Mutating a minibinder against a Rhodospirillaceae thioesterase

A tyrosine on a helix, lying beside an exposed strand edge, marked the binding site on the target, a thioesterase from unclassified Rhodospirillaceae. The binder was a 64-residue minibinder. All structures and binding effects here were computed and would need confirming by experiment.

Target sequence: MSTTDHPTRSAFKWFIDLQSRWEDNDAYGHINNVVYYSWFDTAVNRFLVDNGLLDYKNDDSYGIIIESKCTFLKEFTYPDVAQAGLKLQRLGNSSVTYDIGLFHVGDETPAAIGYLVHVYVGATDRKPCPVPDRVRQGVERLQ

Starting binder sequence: GLLIIIIMALVRHKDGTWELEQRAFYYDIDGDDEYEKYLDFALKKFKESYKDYEYIIISIKVIN

Backbone model:
Amino acid sequence: MSTTDHPTRSAFKWFIDLQSRWEDNDAYGHINNVVYYSWFDTAVNRFLVDNGLLDYKNDDSYGIIIESKCTFLKEFTYPDVAQAGLKLQRLGNSSVTYDIGLFHVGDETPAAIGYLVHVYVGATDRKPCPVPDRVRQGVERLQ
Amino acid sequence: GLLIIIIMALVRHKDGTWELEQRAFYYDIDGDDEYEKYLDFALKKFKESYKDYEYIIISIKVIN
């Protein structure tokens, strides 16, 4: 896996803009690497909310993050906008894995690439459960 | 509570390039649990994921 093998912008199916914040910069003027996993989490949950696949007040189950990976290719700095693209890596019985790319505006090659794994759990018992049918159908647009 | 173990490493890929990679592993722990066993879990999973790669772990952060 090398920089020339990473997916380009056209591989991703849904996009959202994530505005960097002043407080996210480190002392050297770059967005702190820890912020990137929060950006991944935000992109996935915004997709779910915006597409009617997450209503955190009323849902019987929800996806919890169990793992993420980020490969850092180009840096972001305040006030950059990170354009986050999503595609579906894997849809399991109780899990969904999203591939994520972060892009500078106008770039076809990613500044960061990675994935995020959700496992679905019951809202009350917090035990693993199947991905709800509406989520299973809803993530098809990320194929 | 939520325990996050973040492992950052330089990883050498098959084309000879080195890339900076960060893995985050999330655990739901009881307040009395010692985080060291989860550190071992995360390290084991990290090492298995990269068993065919040359890598250098740069840092491990624990967020509780």
């Amino acid at each position: 896996m090398s920089t020339t093998d990473h997916p380009t912008r056209s591989a991703f199916k849904w996009f959202i803009d994530l505005q960097s914040r002043w407080e996210d910069n480190d002392a050297y003027g770059h967005i702190n690497n820890v912020v990137y996993y929060s950006w991944f989490d935000t992109a996935v949950n915004r997709f779910l909310v915006d597409n009617g696949l997450l209503d955190y007040k009323n849902d019987d189950s929800y996806g919890i993050i169990i793992e993420s990976k980020c490969t850092f290719l180009k840096e972001f700095t305040y006030p950059d906008v990170a354009q986050a693209g999503l595609k579906l890596q894997r849809l399991g019985n109780s899990s969904v894995t999203y591939d994520i790319g972060l892009f500078h505006v106008g770039d076809e090659t990613p500044a960061a690439i990675g994935y995020l794994v959700h496992v679905y759990v019951g809202a009350t018992d917090r035990k693993p459960c199947p991905v709800p049918d509406r989520v299973r159908q809803g993530v098809e647009r990320l194929q | 509570g939520l325990l996050i173990i973040i492992i950052m490493a330089l990883v050498r890929h098959k084309d000879g390039t080195w890339e900076l990679e960060q893995r985050a592993f999330y655990y739901d722990i009881d307040g009395d649990d010692e985080y060291e066993k989860y550190l071992d879990f995360a390290l084991k999973k990290f090492k298995e994921s990269y068993k065919d790669y040359e890598y250098i772990i740069i840092s491990i952060k624990v967020i509780n």

The binder's second strand paired with that edge, with L20, Q22, A24 and Y26 making backbone hydrogen bonds to target F72, C70, S68 and I66, respectively. Binder E21 formed a salt bridge with target K69, as did binder R23 and K45 with target E67. Mutated positions below are always the binder's.

Y to V at position 26 favored predicted binding. Valine kept the backbone bond and the packing on target Y37, I65 and I66, but no longer reached E67. It suits strands well, which may have helped, though the contacts gave no clear explanation. This mutant became the best design so far.

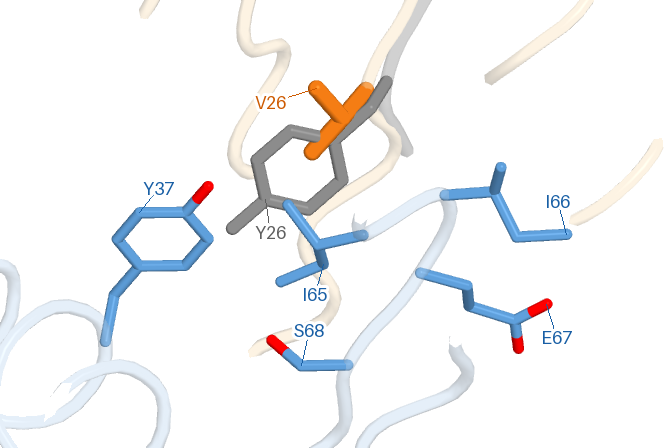
Y to V at position 26, with the old side chain gray, the new one orange, and target Y37, I65, I66, E67 and S68 blue. Here and below, any dashes link polar atoms that lie close in one sampled model; some don't hold up in repeat predictions, and the text doesn't count them.

With A to N at position 24, predicted affinity fell. Asparagine added a hydrogen bond to target S68, but binder I4, I6 and Q22 lost contacts with target Y37, V34 and N33, respectively. In this setting those losses may have outweighed the new bond, and alanine stayed.

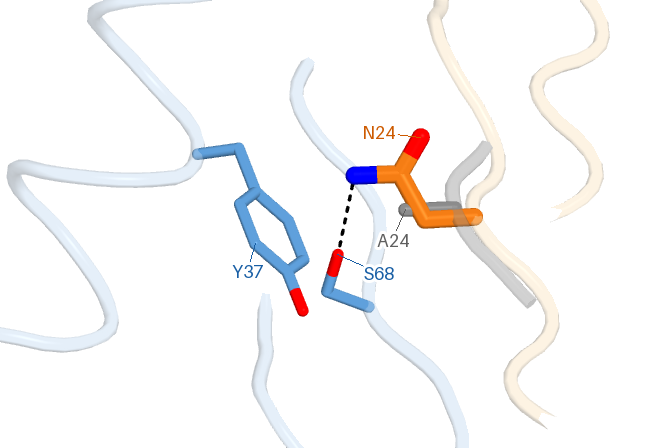
A to N at position 24, beside target Y37 and S68.

The mutant with M to F at position 8, H to L at 13, E to F at 19 and Y to W at 50 was, by the model's reckoning, far weaker than the best design so far. It removed the glutamate that had hydrogen-bonded to target H6, but could not be placed reliably, leaving the cause unknown. It was dropped.

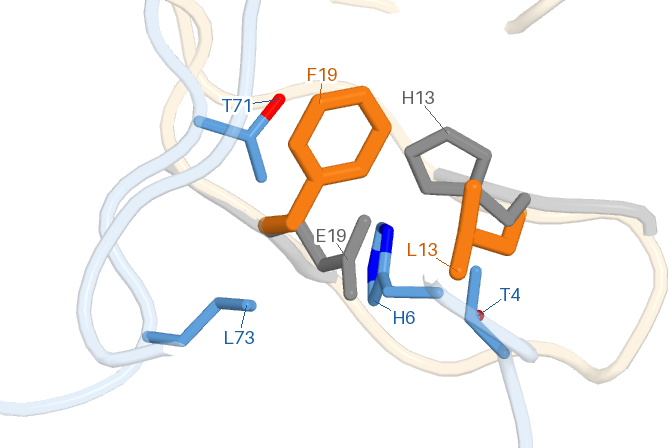
E to F at position 19 and H to L at 13, laid onto the earlier pose near target H6, T71 and L73.

Together, E to D at position 21, R to I at 23 and F to Y at 25 made the modelled binder stick more tightly. The shorter aspartate kept the salt bridge to target K69 and hydrogen-bonded to T71, where glutamate had only packed. Isoleucine gave up arginine's bonds to target E67 and Y115 but still lay against K69, while tyrosine, like phenylalanine, rested on E67. A closer polar fit and a strand-favoring isoleucine may both have helped. All three were carried forward.

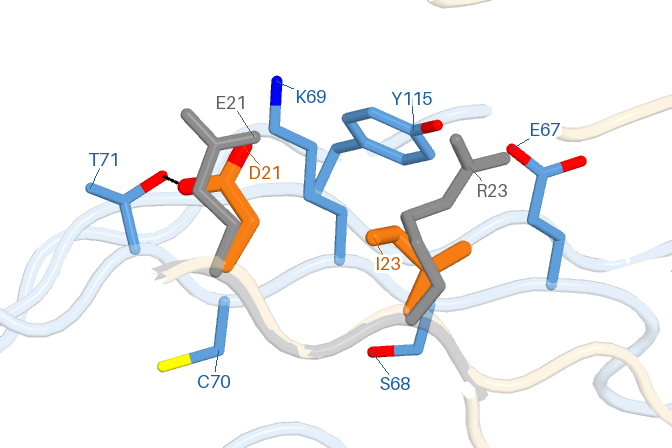
E to D at position 21 and R to I at 23, with target E67, K69, T71 and Y115.

E to L at position 19 had a roughly neutral influence on predicted binding. Leucine kept the packing on target T71 and L73 but lost the hydrogen bond to H6, suggesting that this bond mattered little. The mutation was not kept.

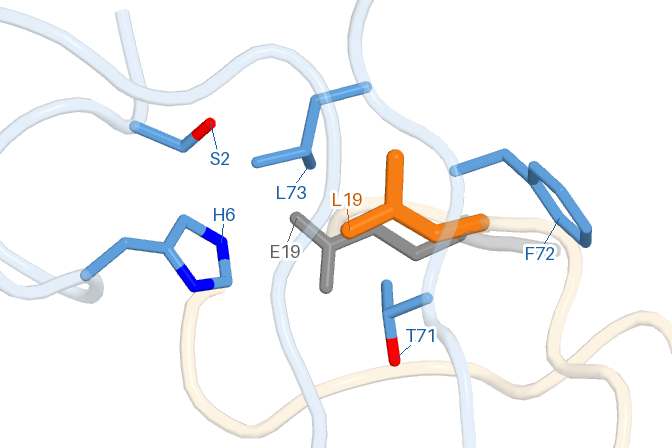
E to L at position 19, near target H6, T71 and L73.

When the binder carried E to Y at position 19, L to K at 20, A to N at 24 and V to Y at 26, its computed affinity rose. The ring at 19 packed against target H6, T71 and L73. Lysine kept the backbone bond to target F72 without leucine's packing, asparagine kept alanine's contacts, and the restored tyrosine at 26 reached target E67 again. The pose shifted, and binder H13 gained contacts with target D5 and H6, a plausible source of the gain. This became the best design so far, showing that a mutation unfavorable alone, here at 24, can belong to a favorable combination.

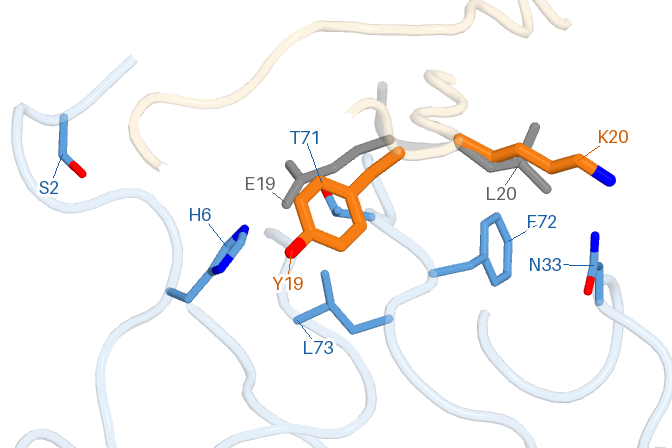
E to Y at position 19 and L to K at 20, with target H6, T71, F72 and L73.

Combining K to T at position 14, K to L at 20, D to I at 21 and Y to W at 25 gave a much weaker predicted binder, which was discarded. Isoleucine could not replace aspartate's bonds to target K69 and T71, but with no dependable pose that explanation remained a guess.

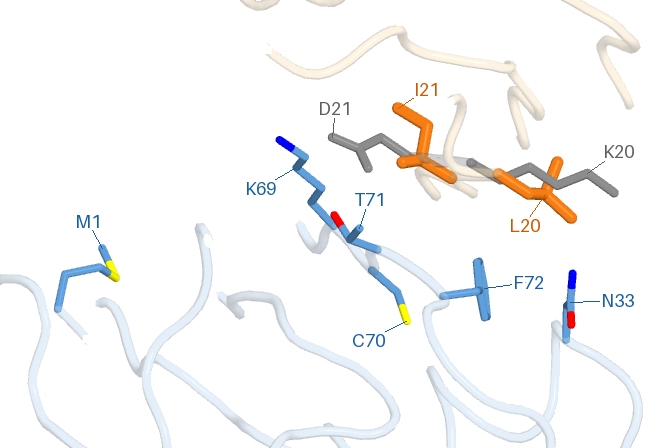
D to I at position 21 and K to L at 20, near target K69, T71 and F72.

K to R at positions 14 and 20, Q to K at 22 and I to Y at 23 made the binder stick far less tightly in the model. Glutamine had hydrogen-bonded to target Y37, and lysine may have fitted there poorly, although the mutant's placement was too uncertain to tell. None was kept.

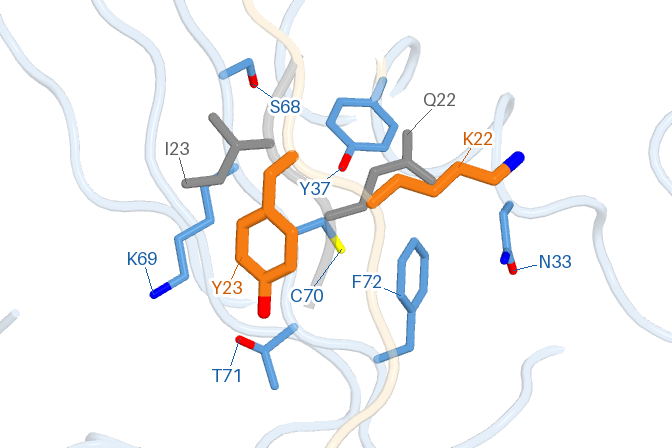
Q to K at position 22 and I to Y at 23, overlaid on the earlier pose by target Y37, K69 and C70.

H to Y at position 13, D to L at 21 and Y to F at 25 strongly disfavored predicted binding. Histidine had touched target D5, H6 and T71 and hydrogen-bonded to H6, whereas tyrosine only packed on H6. Leucine lost the polar bonds to target K69 and T71, while phenylalanine stayed on E67. The lost polar contacts were the likely cost, and the mutant was set aside.

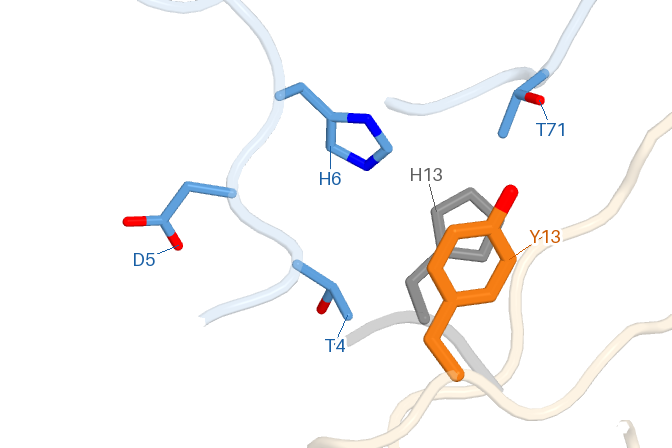
H to Y at position 13, beside target D5, H6 and T71.

With M to I at position 8, I to Q at 23, S to D at 49 and Y to K at 53, expected affinity fell sharply. The old isoleucine had lain against target E67 and K69, and the tyrosine against M1 and D5. No trustworthy pose showed which change mattered, and all were dropped.

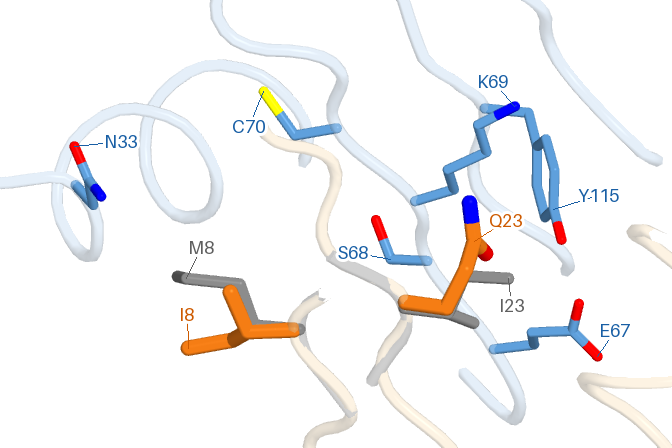
I to Q at position 23 and M to I at 8, laid onto the earlier pose near target N33, E67 and K69.

The mutant with G to P at position 31, Y to S at 53 and I to E at 56 was modelled as far weaker than the best design so far, and was rejected. Positions 31 and 56 made no lasting target contact before or after. Serine lost tyrosine's hold on target M1 and D5, and binder H13 came away from target D5 and H6. A looser grip on the target's N-terminal segment may have been responsible, though effects on the binder's fold were also possible.

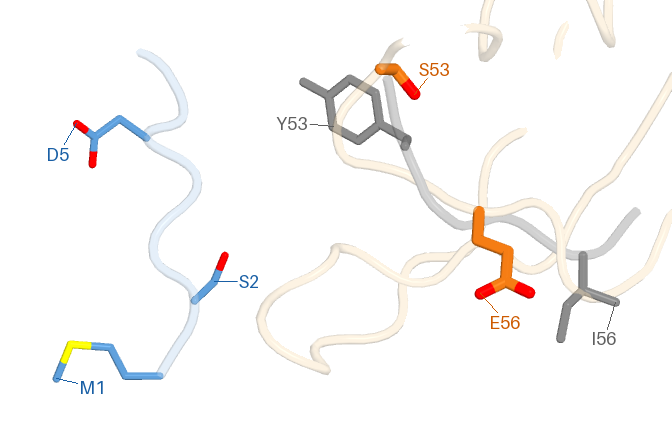
Y to S at position 53 and I to E at 56, with target M1, S2 and D5.

Q to E at position 22, N to Q at 24 and S to K at 49 greatly loosened the predicted grip and were not kept. Positions 22 and 24 had both faced target Y37, where added charge or length may have been awkward, but no reliable pose confirmed this.

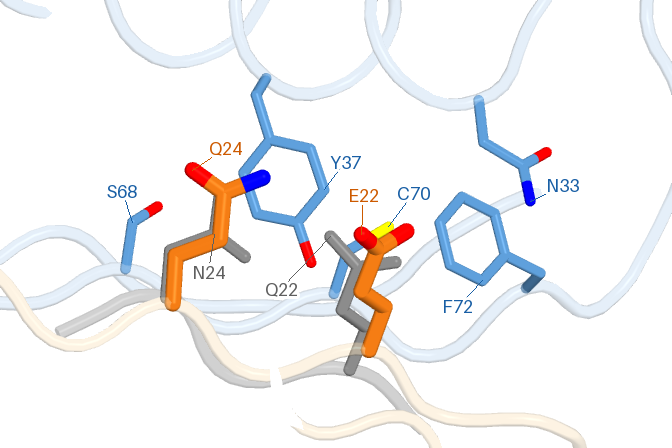
Q to E at position 22 and N to Q at 24, overlaid on the earlier pose by target Y37, S68 and C70.

K to A at position 20, I to Y at 23, N to Y at 24 and Y to T at 26 heavily disfavored computed binding. All four lay on the pairing strand, where new rings might have crowded the target, but the binding geometry was unresolved. The best design so far stood.

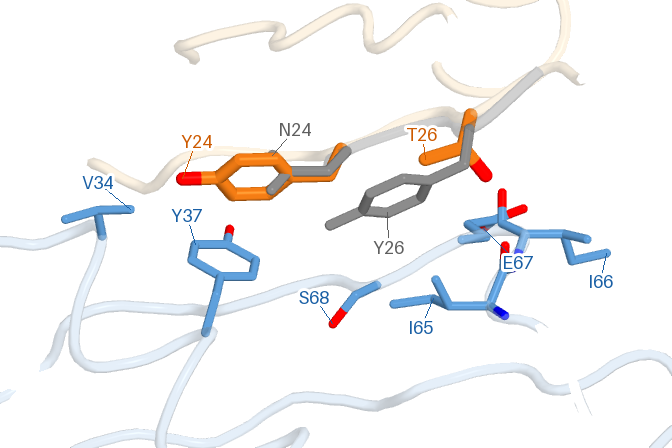
N to Y at position 24 and Y to T at 26, laid onto the earlier pose near target Y37, I65, I66 and S68.

When the binder carried D to E at position 21, I to F at 23 and K to R at 47, predicted affinity dropped steeply. Glutamate kept aspartate's contacts, and position 47 stayed off the interface. Phenylalanine touched target K69 but lost E67, and binder H13 lost target D5 and H6, perhaps because the larger side chains nudged the binder. The mutant was discarded.

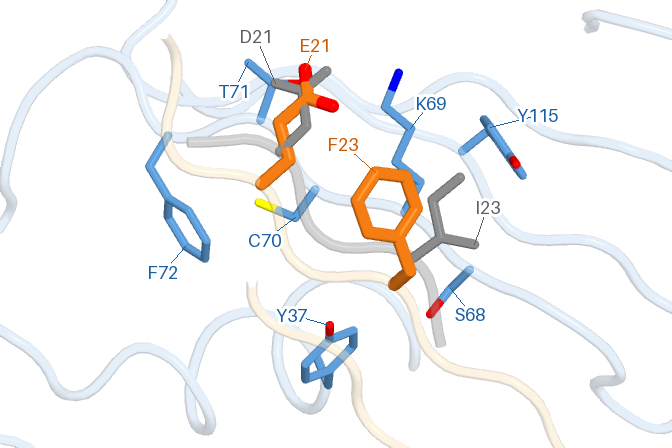
D to E at position 21 and I to F at 23, with target K69, T71 and Y115.

K to R at position 14, N to V at 24, Y to W at 26 and D to E at 28 gave a weaker binder by the model's reckoning. Arginine added a salt bridge to target D5 and tryptophan added packing on S68, while valine kept asparagine's contacts and glutamate made no steady ones. However, binder D21 and Y50 lost their bonds to target K69, which may have outweighed the gains. None was carried forward.

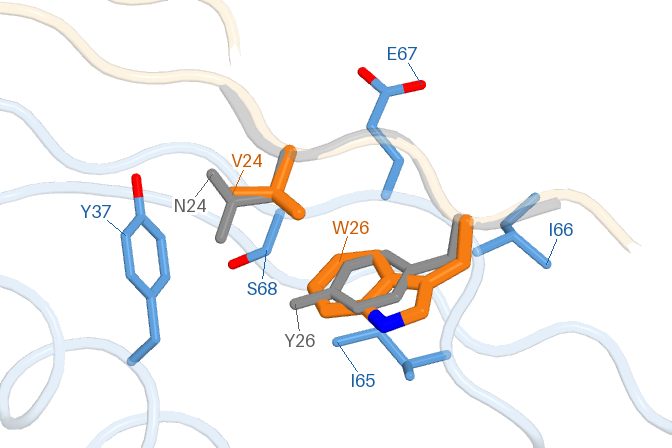
Y to W at position 26 and N to V at 24, beside target Y37, I65, I66, E67 and S68.

K to V at position 14, D to E at 21, Y to F at 25 and K to R at 45 made the modelled binder stick much less tightly. The three conservative mutations preserved their contacts, but valine lost target D5, and binder H13 lost target D5 and H6. This again pointed to the target's N-terminal segment, and the mutant was dropped.

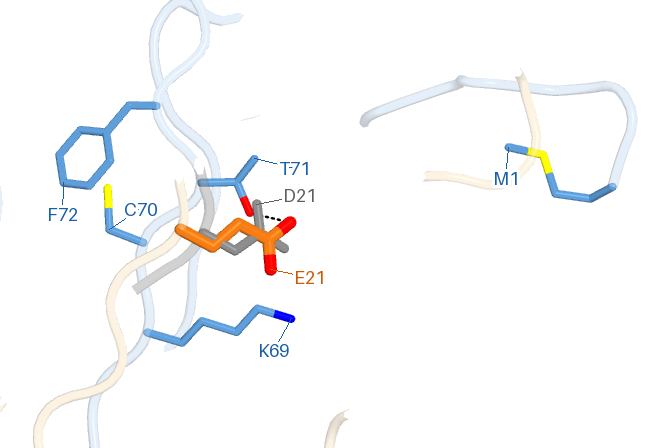
D to E at position 21, near target K69 and T71.

The best design overall carried Y19, K20, D21, I23, N24 and Y25, with the original tyrosine back at 26. It had a confidently modelled interface and was predicted to bind far better than the start.

Final binder sequence: GLLIIIIMALVRHKDGTWYKDQINYYYDIDGDDEYEKYLDFALKKFKESYKDYEYIIISIKVIN

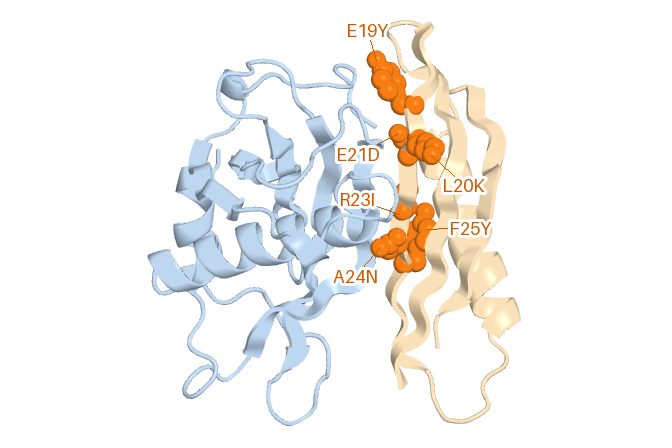
The final complex, with the target pale blue, the binder pale orange and side chains that differ from the start as orange spheres.

The predictions favored a binder strand paired through positions 20, 22, 24 and 26 with the target's edge from F72 to I66. Along it, the best combination had tyrosine at 19 against target H6, T71 and L73, a short acid at 21 for target K69 and T71, and neutral amides at 22 and 24 beside target Y37. Isoleucine at 23 and tyrosines at 25 and 26 packed around target E67, whose charge was met by binder K45. Binder H13, K14 and Y53 held the target's N-terminal segment through packing and hydrogen bonds.

Because most mutations came in groups, the warnings are inferences. The predictions argued against hydrophobic residues at 21, aromatic rings at 23, charges at 22, and any change, however conservative, that pulled the binder away from target D5 and H6.